# Minibinder variants against a Hyphomicrobiales dioxygenase domain

The starting design was a 90-residue minibinder modelled against the prolyl 4-hydroxylase alpha subunit Fe(2+) 2OG dioxygenase domain-containing protein from Hyphomicrobiales.

Target sequence: MFWTKGERVYDPKVREAYNCKWVDEDLAGLTCGLIGRHEKTAIARERVEPMEIVCYPPGNGSERHLDGPHRSHSIVYFLNGGYGGGELAFDSGEVFRNLPVGSAVVWQNGPEAWHACLPITSGFKWIVVSWVRHAHALGAEREIHAQFRPKVEAESA

Starting design: MIVLINFGLTPEDREEIFREAMREVREELAELGIDADAFLERLYRAFQEDPGRFADELAEKVADGEATEVEKLLFARLVSKLFRVMKERR

Predicted starting complex, target first:
């Protein structure tokens, strides 16, 4: 896959970062394998969404959000270190920072999986995000809503 | 449930990833009649001297739209080889 096939996208509603869609069958296979071991069953390849390569420049991050109820699992693969800030922080209290290249954080989505990427204070953070849909959500409609806005701001209207 | 997975990538693994990515870039460019050996060797030396700084500088160039086409191709091959190695280590 060429980086040049991806389009650099900046969308604060999703996150304060630059994103590029990526299709890589080795990553999809890796995701299937990780989730399959956890669930003790083979994971259909079609459950793995196209992944995103995400770059967070200094000052950028992702506000607190849920990835959406149509997704059973989320995975962040860490491509680099040496940046400041950029903690992957969960409401449950878990915080991940300064992970070795090639580390992954995997979580089950649900009402308790609120998380954020705290602002980058130096350097650049690169990750790949891989999402796995529930089998019942394959071909899913838009009625399953991902919440990428802070809940407090959305409710003040 | 939240799980951290460390694939145990070594400096040797990172070296192999870089060498394989560079070989593929060289081959692809050669098929187009482009000889980028000197440029790629400079990138490899930068990687060897300080892999973290190399990664930061490349990432900044790609993010800012300042990376050359060769640098973008190399980045894509590096990411692809990283996932292949991680898949083998699972």
């Amino acid at each position: 896959m060429f980086w040049t096939k991806g389009e650099r996208v900046y969308d604060p509603k999703v996150r304060e970062a630059y994103n590029c869609k990526w299709v890589d069958e080795d990553l999809a296979g890796l995701t299937c394998g990780l989730i399959g071991r956890h669930e003790k069953t083979a994971i259909a390849r079609e459950r793995v969404e196209p992944m995103e390569i995400v770059c967070y420049p200094p000052g950028n991050g992702s506000e607190r959000h849920l990835d959406g109820p149509h997704r059973s699992h989320s995975i962040v693969y860490f491509l680099n270190g040496g940046y400041g800030g950029g903690e992957l922080a969960f409401d449950s209290g878990e915080v991940f920072r300064n992970l070795p290249v090639g580390s992954a954080v995997v979580w089950q989505n649900g009402p308790e999986a609120w998380h954020a990427c705290l602002p980058i204070t130096s350097g650049f953070k690169w990750i790949v995000v891989s999402w796995v849909r529930h089998a019942h959500a394959l071909g899913a409609e838009r009625e399953i809503h991902a919440q990428f806005r802070p809940k407090v701001e959305a409710e003040s209207a | 449930m939240i799980v951290l997975i460390n694939f145990g990538l070594t400096p040797e693994d990172r070296e192999e990833i870089f060498r394989e990515a560079m070989r593929e870039v060289r081959e692809e460019l050669a098929e187009l009649g482009i000889d980028a050996d000197a440029f790629l060797e400079r990138l490899y030396r930068a990687f060897q001297e300080d892999p973290g700084r190399f990664a930061d500088e490349l990432a900044e160039k790609v993010a800012d739209g300042e990376a050359t086409e060769v640098e973008k191709l190399l980045f894509a091959r590096l990411v692809s080889k990283l996932f292949r190695v991680m898949k083998e280590r699972r």

The binder's first strand paired with the target backbone at Ala104, Val106 and Gln108. Its third helix lay against target Phe124 and Trp126, and its fourth covered a largely hydrophobic surface including Trp22, Leu27, Leu30 and Tyr77. All structures and binding effects here were computed, not measured.

## G52N

For the G52N variant, binding was expected to be stronger than the starting design's. Neither residue at this third-helix position held a lasting target contact, so direct contacts did not explain the gain. Replacing a flexible glycine may have steadied the helix. This variant became the current lead.

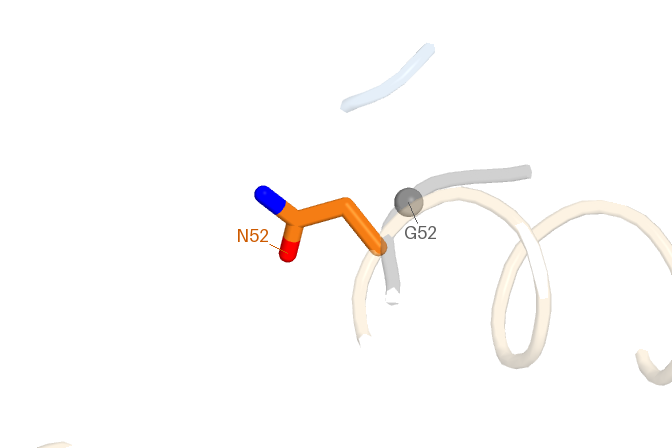
G52N, with the old residue gray and the new orange; target residues, blue in other close-ups, are too distant to appear. In every panel, a dashed line is a polar contact in that particular model; a bond that most other predictions lack is treated as absent in the text.

## A63F

Assessed next, A63F was predicted to far outperform the current lead. Alanine in the third helix had touched target Tyr18 and Phe124. Phenylalanine also reached Arg15, Ala17, Cys55 and Pro57 and made a backbone hydrogen bond to Tyr18, probably filling space the methyl group had left empty. Binder Ala55 and Asp56 gained hydrogen bonds to target Trp126 and Phe124, respectively. The mutation was carried forward.

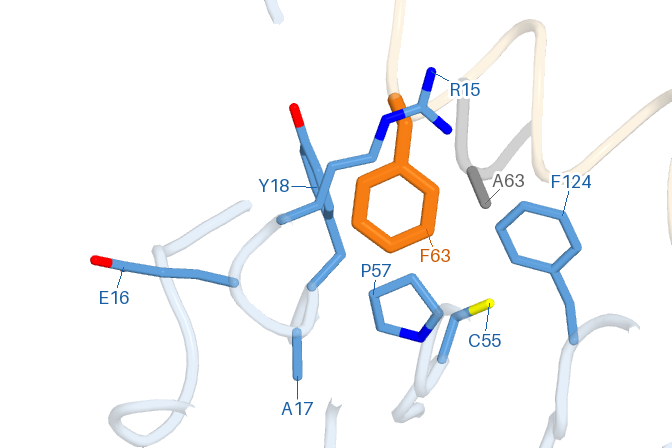
A63F among target Arg15, Ala17, Tyr18, Cys55, Pro57 and Phe124.

## F63A and F83R

With F63A and F83R made, predicted binding was far poorer. No reliable pose emerged, so new contacts could not be read. The pair removed the ring at binder position 63 and put a charge where Phe83 had met target Leu27, Met51, Tyr77 and Val128; either could have been costly.

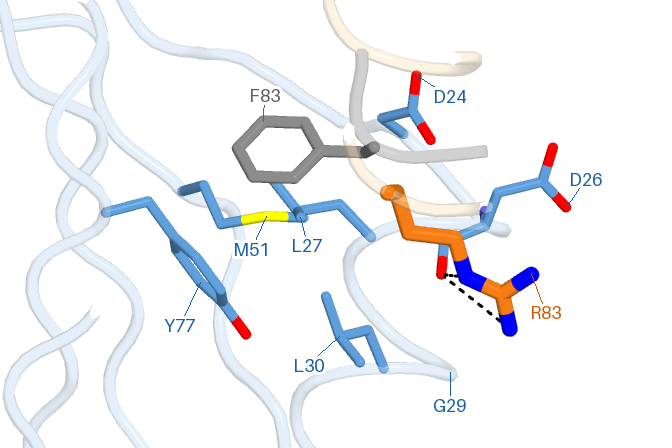
F83R beside target Asp26, Leu27, Met51 and Tyr77.

## M1N and A59M

The computed outcome of M1N with A59M was a less stable complex. Binder Met1 had rested on target His38 and paired with the Gln108 backbone, whereas asparagine only grazed that strand. Met59 kept target Trp126 but exchanged Phe124 for Asn80, perhaps displacing the third helix. The two effects could not be separated.

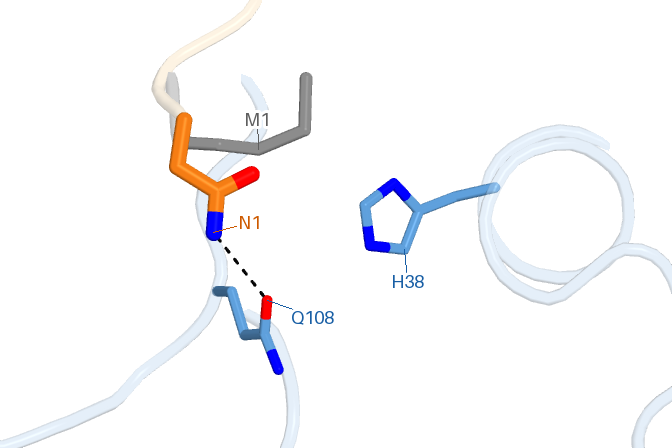
M1N near target His38 and Gln108.

## D56S

A quick pass on D56S predicted that it hurt binding. Serine preserved the hydrogen bond to the target Phe124 backbone but lost aspartate's packing against that residue. Binder Ala55 also lost its bond to target Trp126, suggesting that the shorter side chain seated the helix less well.

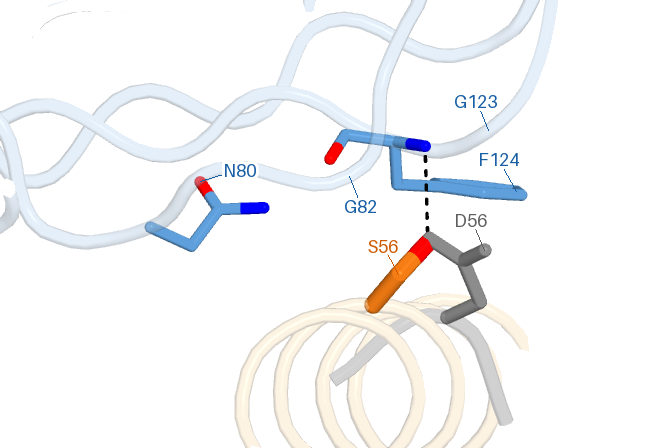
D56S with target Asn80, Gly82, Gly123 and Phe124.

## I5V and L82Q

For the I5V and L82Q variant, expected binding was much weaker than the current lead's. In the binder strand, valine retained isoleucine's contacts with target Leu34 and Ala104. Gln82, like the leucine before it, only brushed the target. These contacts explained little, although a polar residue may have disturbed the fourth helix's packing.

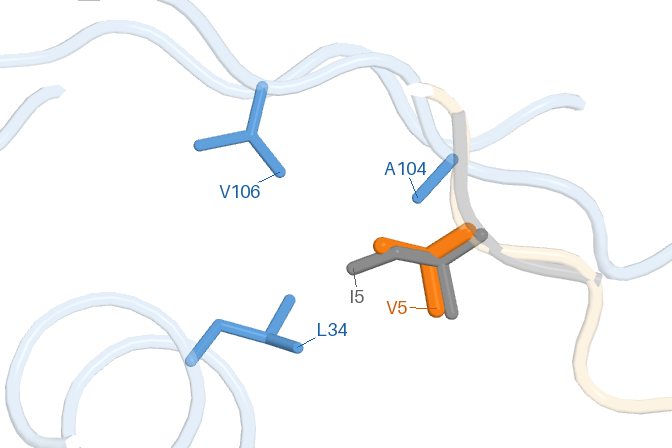
I5V beside target Leu34, Ala104 and Val106.

## M86I

Once assessed, M86I was predicted to fall well short of the current lead. This fourth-helix position still touched target Leu30 and Gly102 but lost Tyr77. Methionine's long, flexible chain probably reached where a shorter, beta-branched one could not.

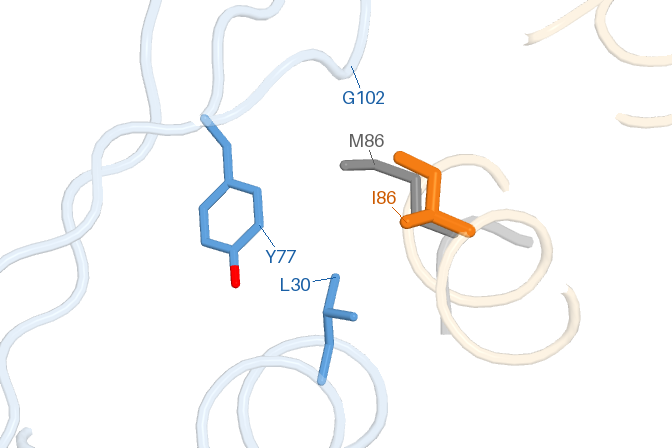
M86I facing target Leu30, Tyr77 and Gly102.

## L4M and A59V

When L4M and A59V were made, modelled binding was much poorer. Binder Met4 added target Phe96 and Val105 to the existing Leu99 contact, while Val59 kept target Trp126 but lost Phe124. The hydrogen bonds from binder Ala55 and Asp56 also disappeared. Valine may have crowded the helix, but neither mutation was tested alone.

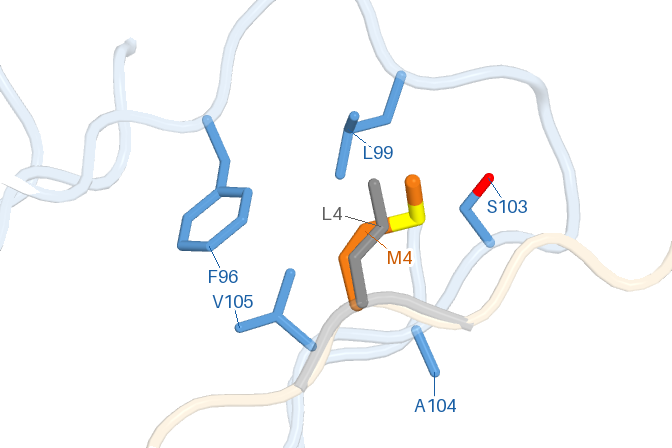
L4M against target Phe96, Leu99 and Val105.

## F63A and R90Q

The predicted outcome of F63A with R90Q was a destabilized complex. Binder Ala63 gave up the ring's broad contacts and merely skimmed target Trp3. At the binder's C-terminus, glutamine replaced a like-charge encounter with target Arg37 by hydrogen bonds to Arg37 and the Leu34 backbone. Losing the ring plausibly outweighed that better chemistry.

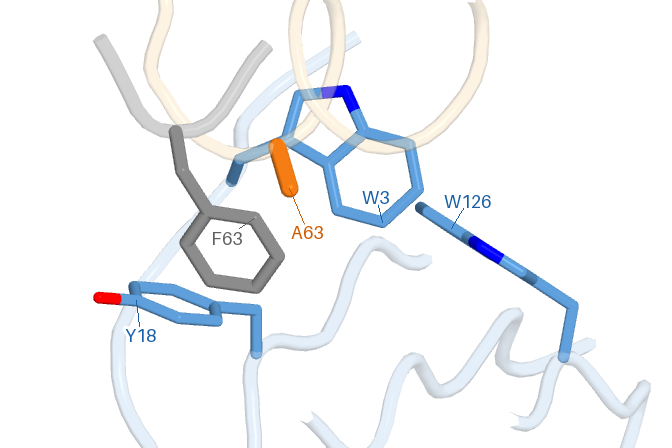
F63A with target Trp3, Tyr18 and Trp126, the old binder overlaid on the new pose.

## L9F and F83L

On a quick pass, L9F with F83L was predicted to hurt binding badly. Phe9, in a binder loop, settled against target Gly102, which leucine had only grazed. Leu83 kept target Leu27 and Tyr77 and gained Trp22, but lost Asp26, Met51 and Val128. It may have been too small for the pocket.

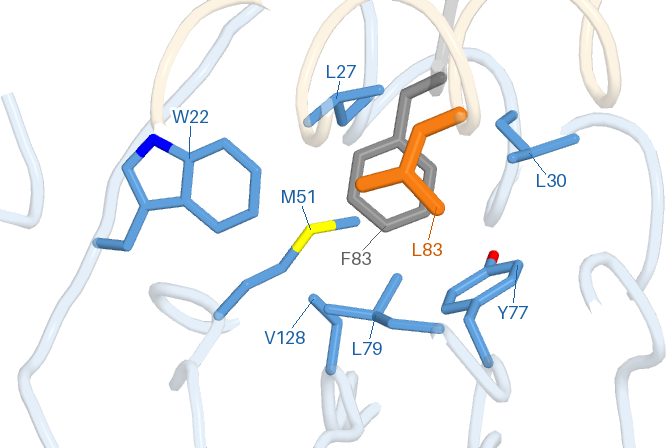
F83L among target Trp22, Leu27, Met51, Tyr77 and Val128.

## I5Y and N52Q

For the I5Y and N52Q variant, binding was expected to be far weaker. Binder Tyr5 kept the strand pairing and added contacts with target Arg37, His38 and Val106, while Gln52 lost asparagine's packing on target Gly82. The hydrogen bonds from binder Ala55 and Asp56 vanished too, so local gains may have come at the expense of overall fit.

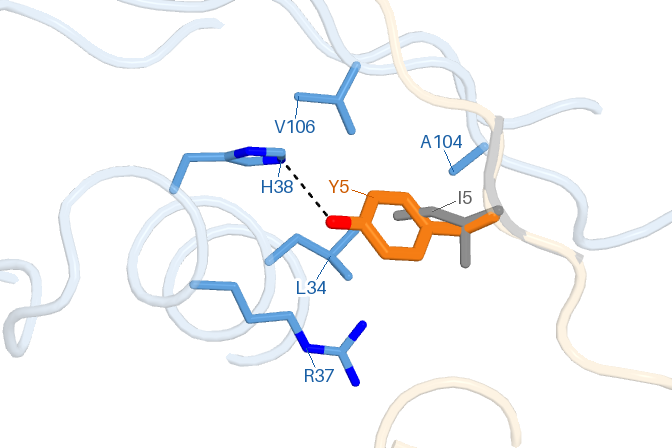
I5Y beside target Leu34, Arg37, His38 and Val106.

## F83H

Assessed alone, F83H greatly underperformed the current lead in the prediction. Histidine held target Leu27, Tyr77 and Val128 and picked up Leu30, but lost Asp26 and Met51. A smaller, more polar ring apparently suited this hydrophobic pocket poorly.

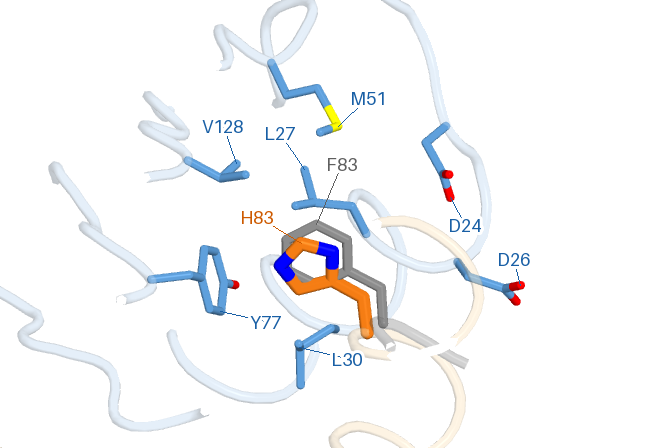
F83H surrounded by target Asp26, Leu27, Leu30, Met51, Tyr77 and Val128.

## V79L and K87F

With V79L and K87F made in the fourth helix, computed binding was far poorer. Binder position 79 moved from target Trp22 and Ile53 to the target's own Leu79. Phe87 lay on target Leu30 and Leu34 but could not replace lysine's salt bridge to Asp26, a possible source of the loss.

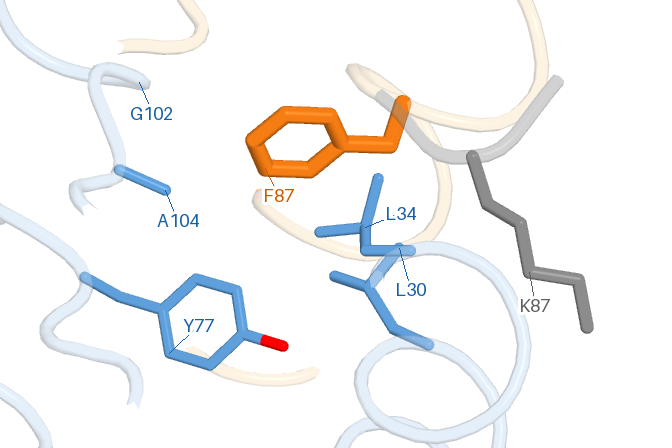
K87F with target Leu30, Leu34 and Tyr77, the old binder overlaid on the new pose.

## F63Y

The modelled outcome of F63Y was a strongly destabilized complex. Tyrosine retained target Cys55, Pro57 and Phe124 but lost Arg15, Ala17 and Tyr18. Binder Ala55 and Asp56 lost their bonds to target Trp126 and Phe124, suggesting that accommodating the hydroxyl shifted the helix.

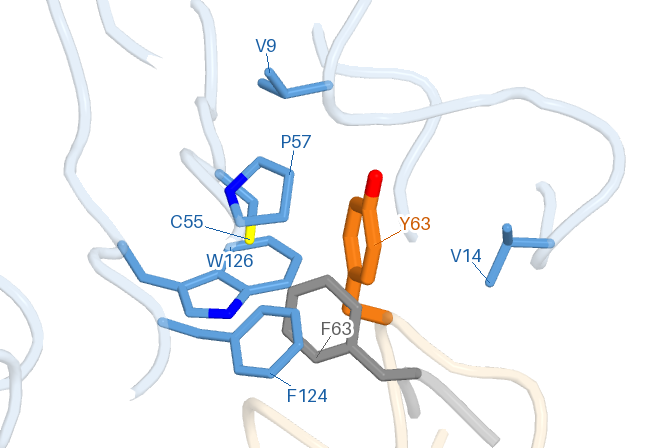
F63Y with target Cys55, Pro57 and Phe124, the old binder overlaid on the new pose.

## L4E and A59S

A quick pass on L4E with A59S predicted little change in binding. Binder Glu4 still lay against target Leu99 and added Phe96. Ser59 kept target Phe124 and hydrogen-bonded to Trp126, where alanine had packed. Both seemed tolerable, though opposing effects could have cancelled. The current lead was retained.

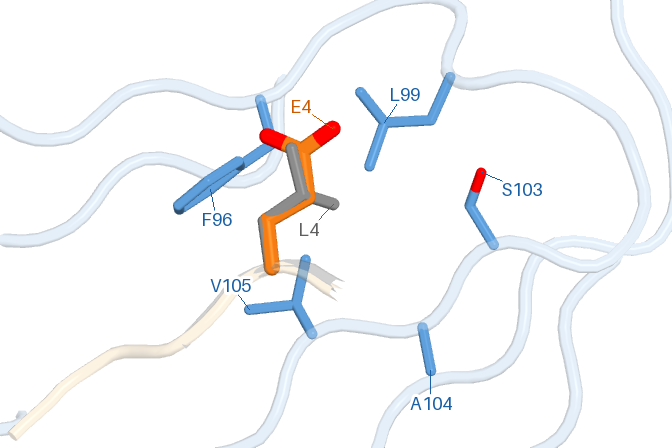
L4E near target Phe96, Leu99 and Val105.

## A59M and F83Y

For the A59M and F83Y variant, much weaker binding was expected. Binder Met59 again traded target Phe124 for Asn80, and Tyr83 lost target Met51. Bulk at the first site, a hydroxyl in the hydrophobic second site, or both could have been responsible.

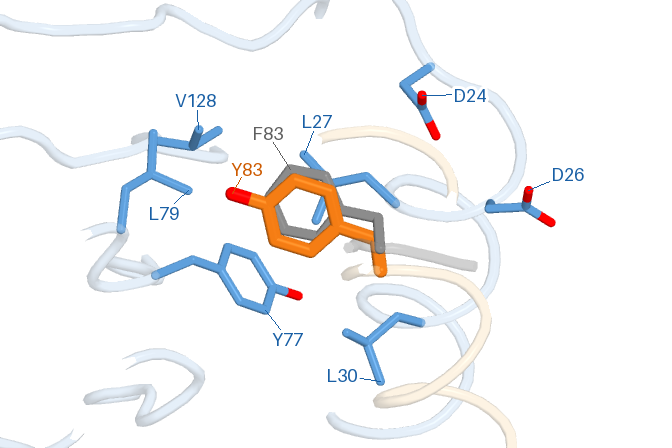
F83Y among target Asp26, Leu27, Tyr77 and Val128.

## V79L and R90Q

Assessed together, V79L and R90Q were predicted to outperform the current lead. This time the leucine kept valine's contacts with target Trp22 and Ile53 while adding target Leu79. Gln90 removed the like charge near target Arg37 and hydrogen-bonded to it and to the Leu34 backbone. Fuller packing and reduced repulsion may both have helped, and both mutations were carried forward.

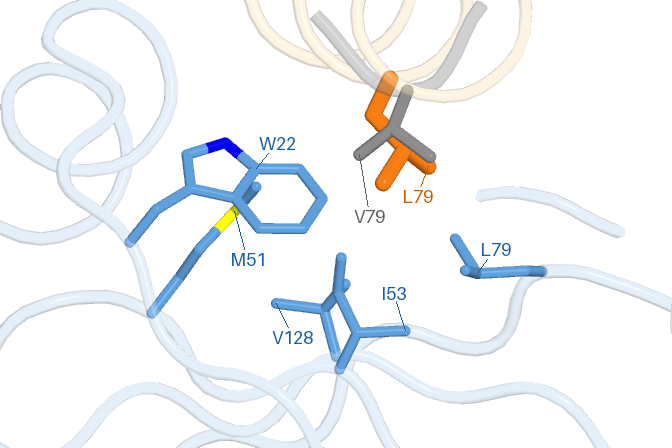
V79L facing target Trp22, Ile53 and Leu79.

## A55M

When A55M was made, predicted binding was poorer than the current lead's. Binder Ala55 had nestled against target Asn80, with its backbone hydrogen-bonded to Trp126. Methionine held no lasting contact, probably because it was too bulky for such a close approach.

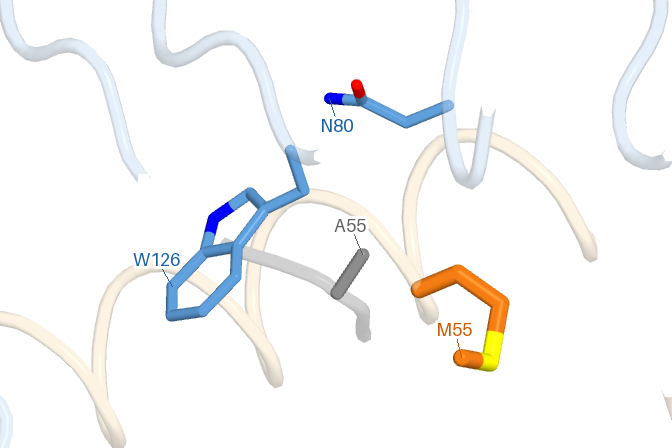
A55M beside target Asn80 and Trp126.

## G52N, A63F, V79L and R90Q combined

The best design overall carried these four mutations and was predicted to bind far better than the start, with a confidently modelled interface.

Final design: MIVLINFGLTPEDREEIFREAMREVREELAELGIDADAFLERLYRAFQEDPNRFADELAEKVFDGEATEVEKLLFARLLSKLFRVMKERQ

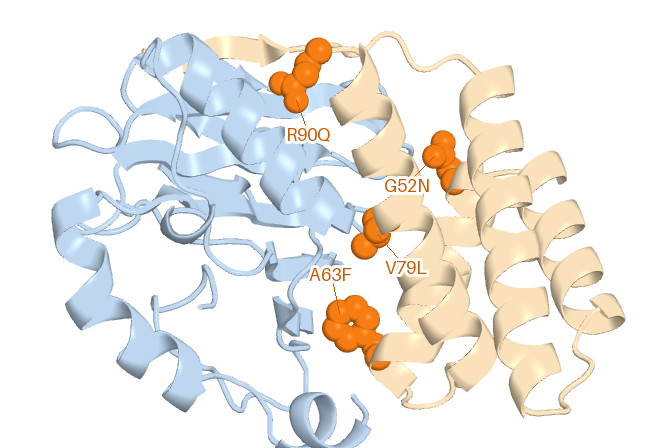
The final complex, with the target pale blue, the binder pale orange and side chains that differ from the start as orange spheres.

The predictions favored a binder with a paired first strand and two phenylalanine anchors: Phe63 near target Tyr18 and Phe124, and Phe83 among target Leu27, Met51, Tyr77 and Val128. Every variant replacing either fared worse, even with another aromatic ring.

Along the third helix, they favored Asn52, Asp56 and small residues at positions 55 and 59. From the fourth helix onward, they favored Met86 for its reach to target Tyr77. On the evidence of paired mutations only, they also favored leucine at 79, Lys87 opposite target Asp26, and neutral Gln90 beside target Arg37. The changes to avoid, by these predictions, were polar groups on the anchors, a shorter branched residue at 86, and added bulk where the third helix lay close to target Asn80 and Trp126.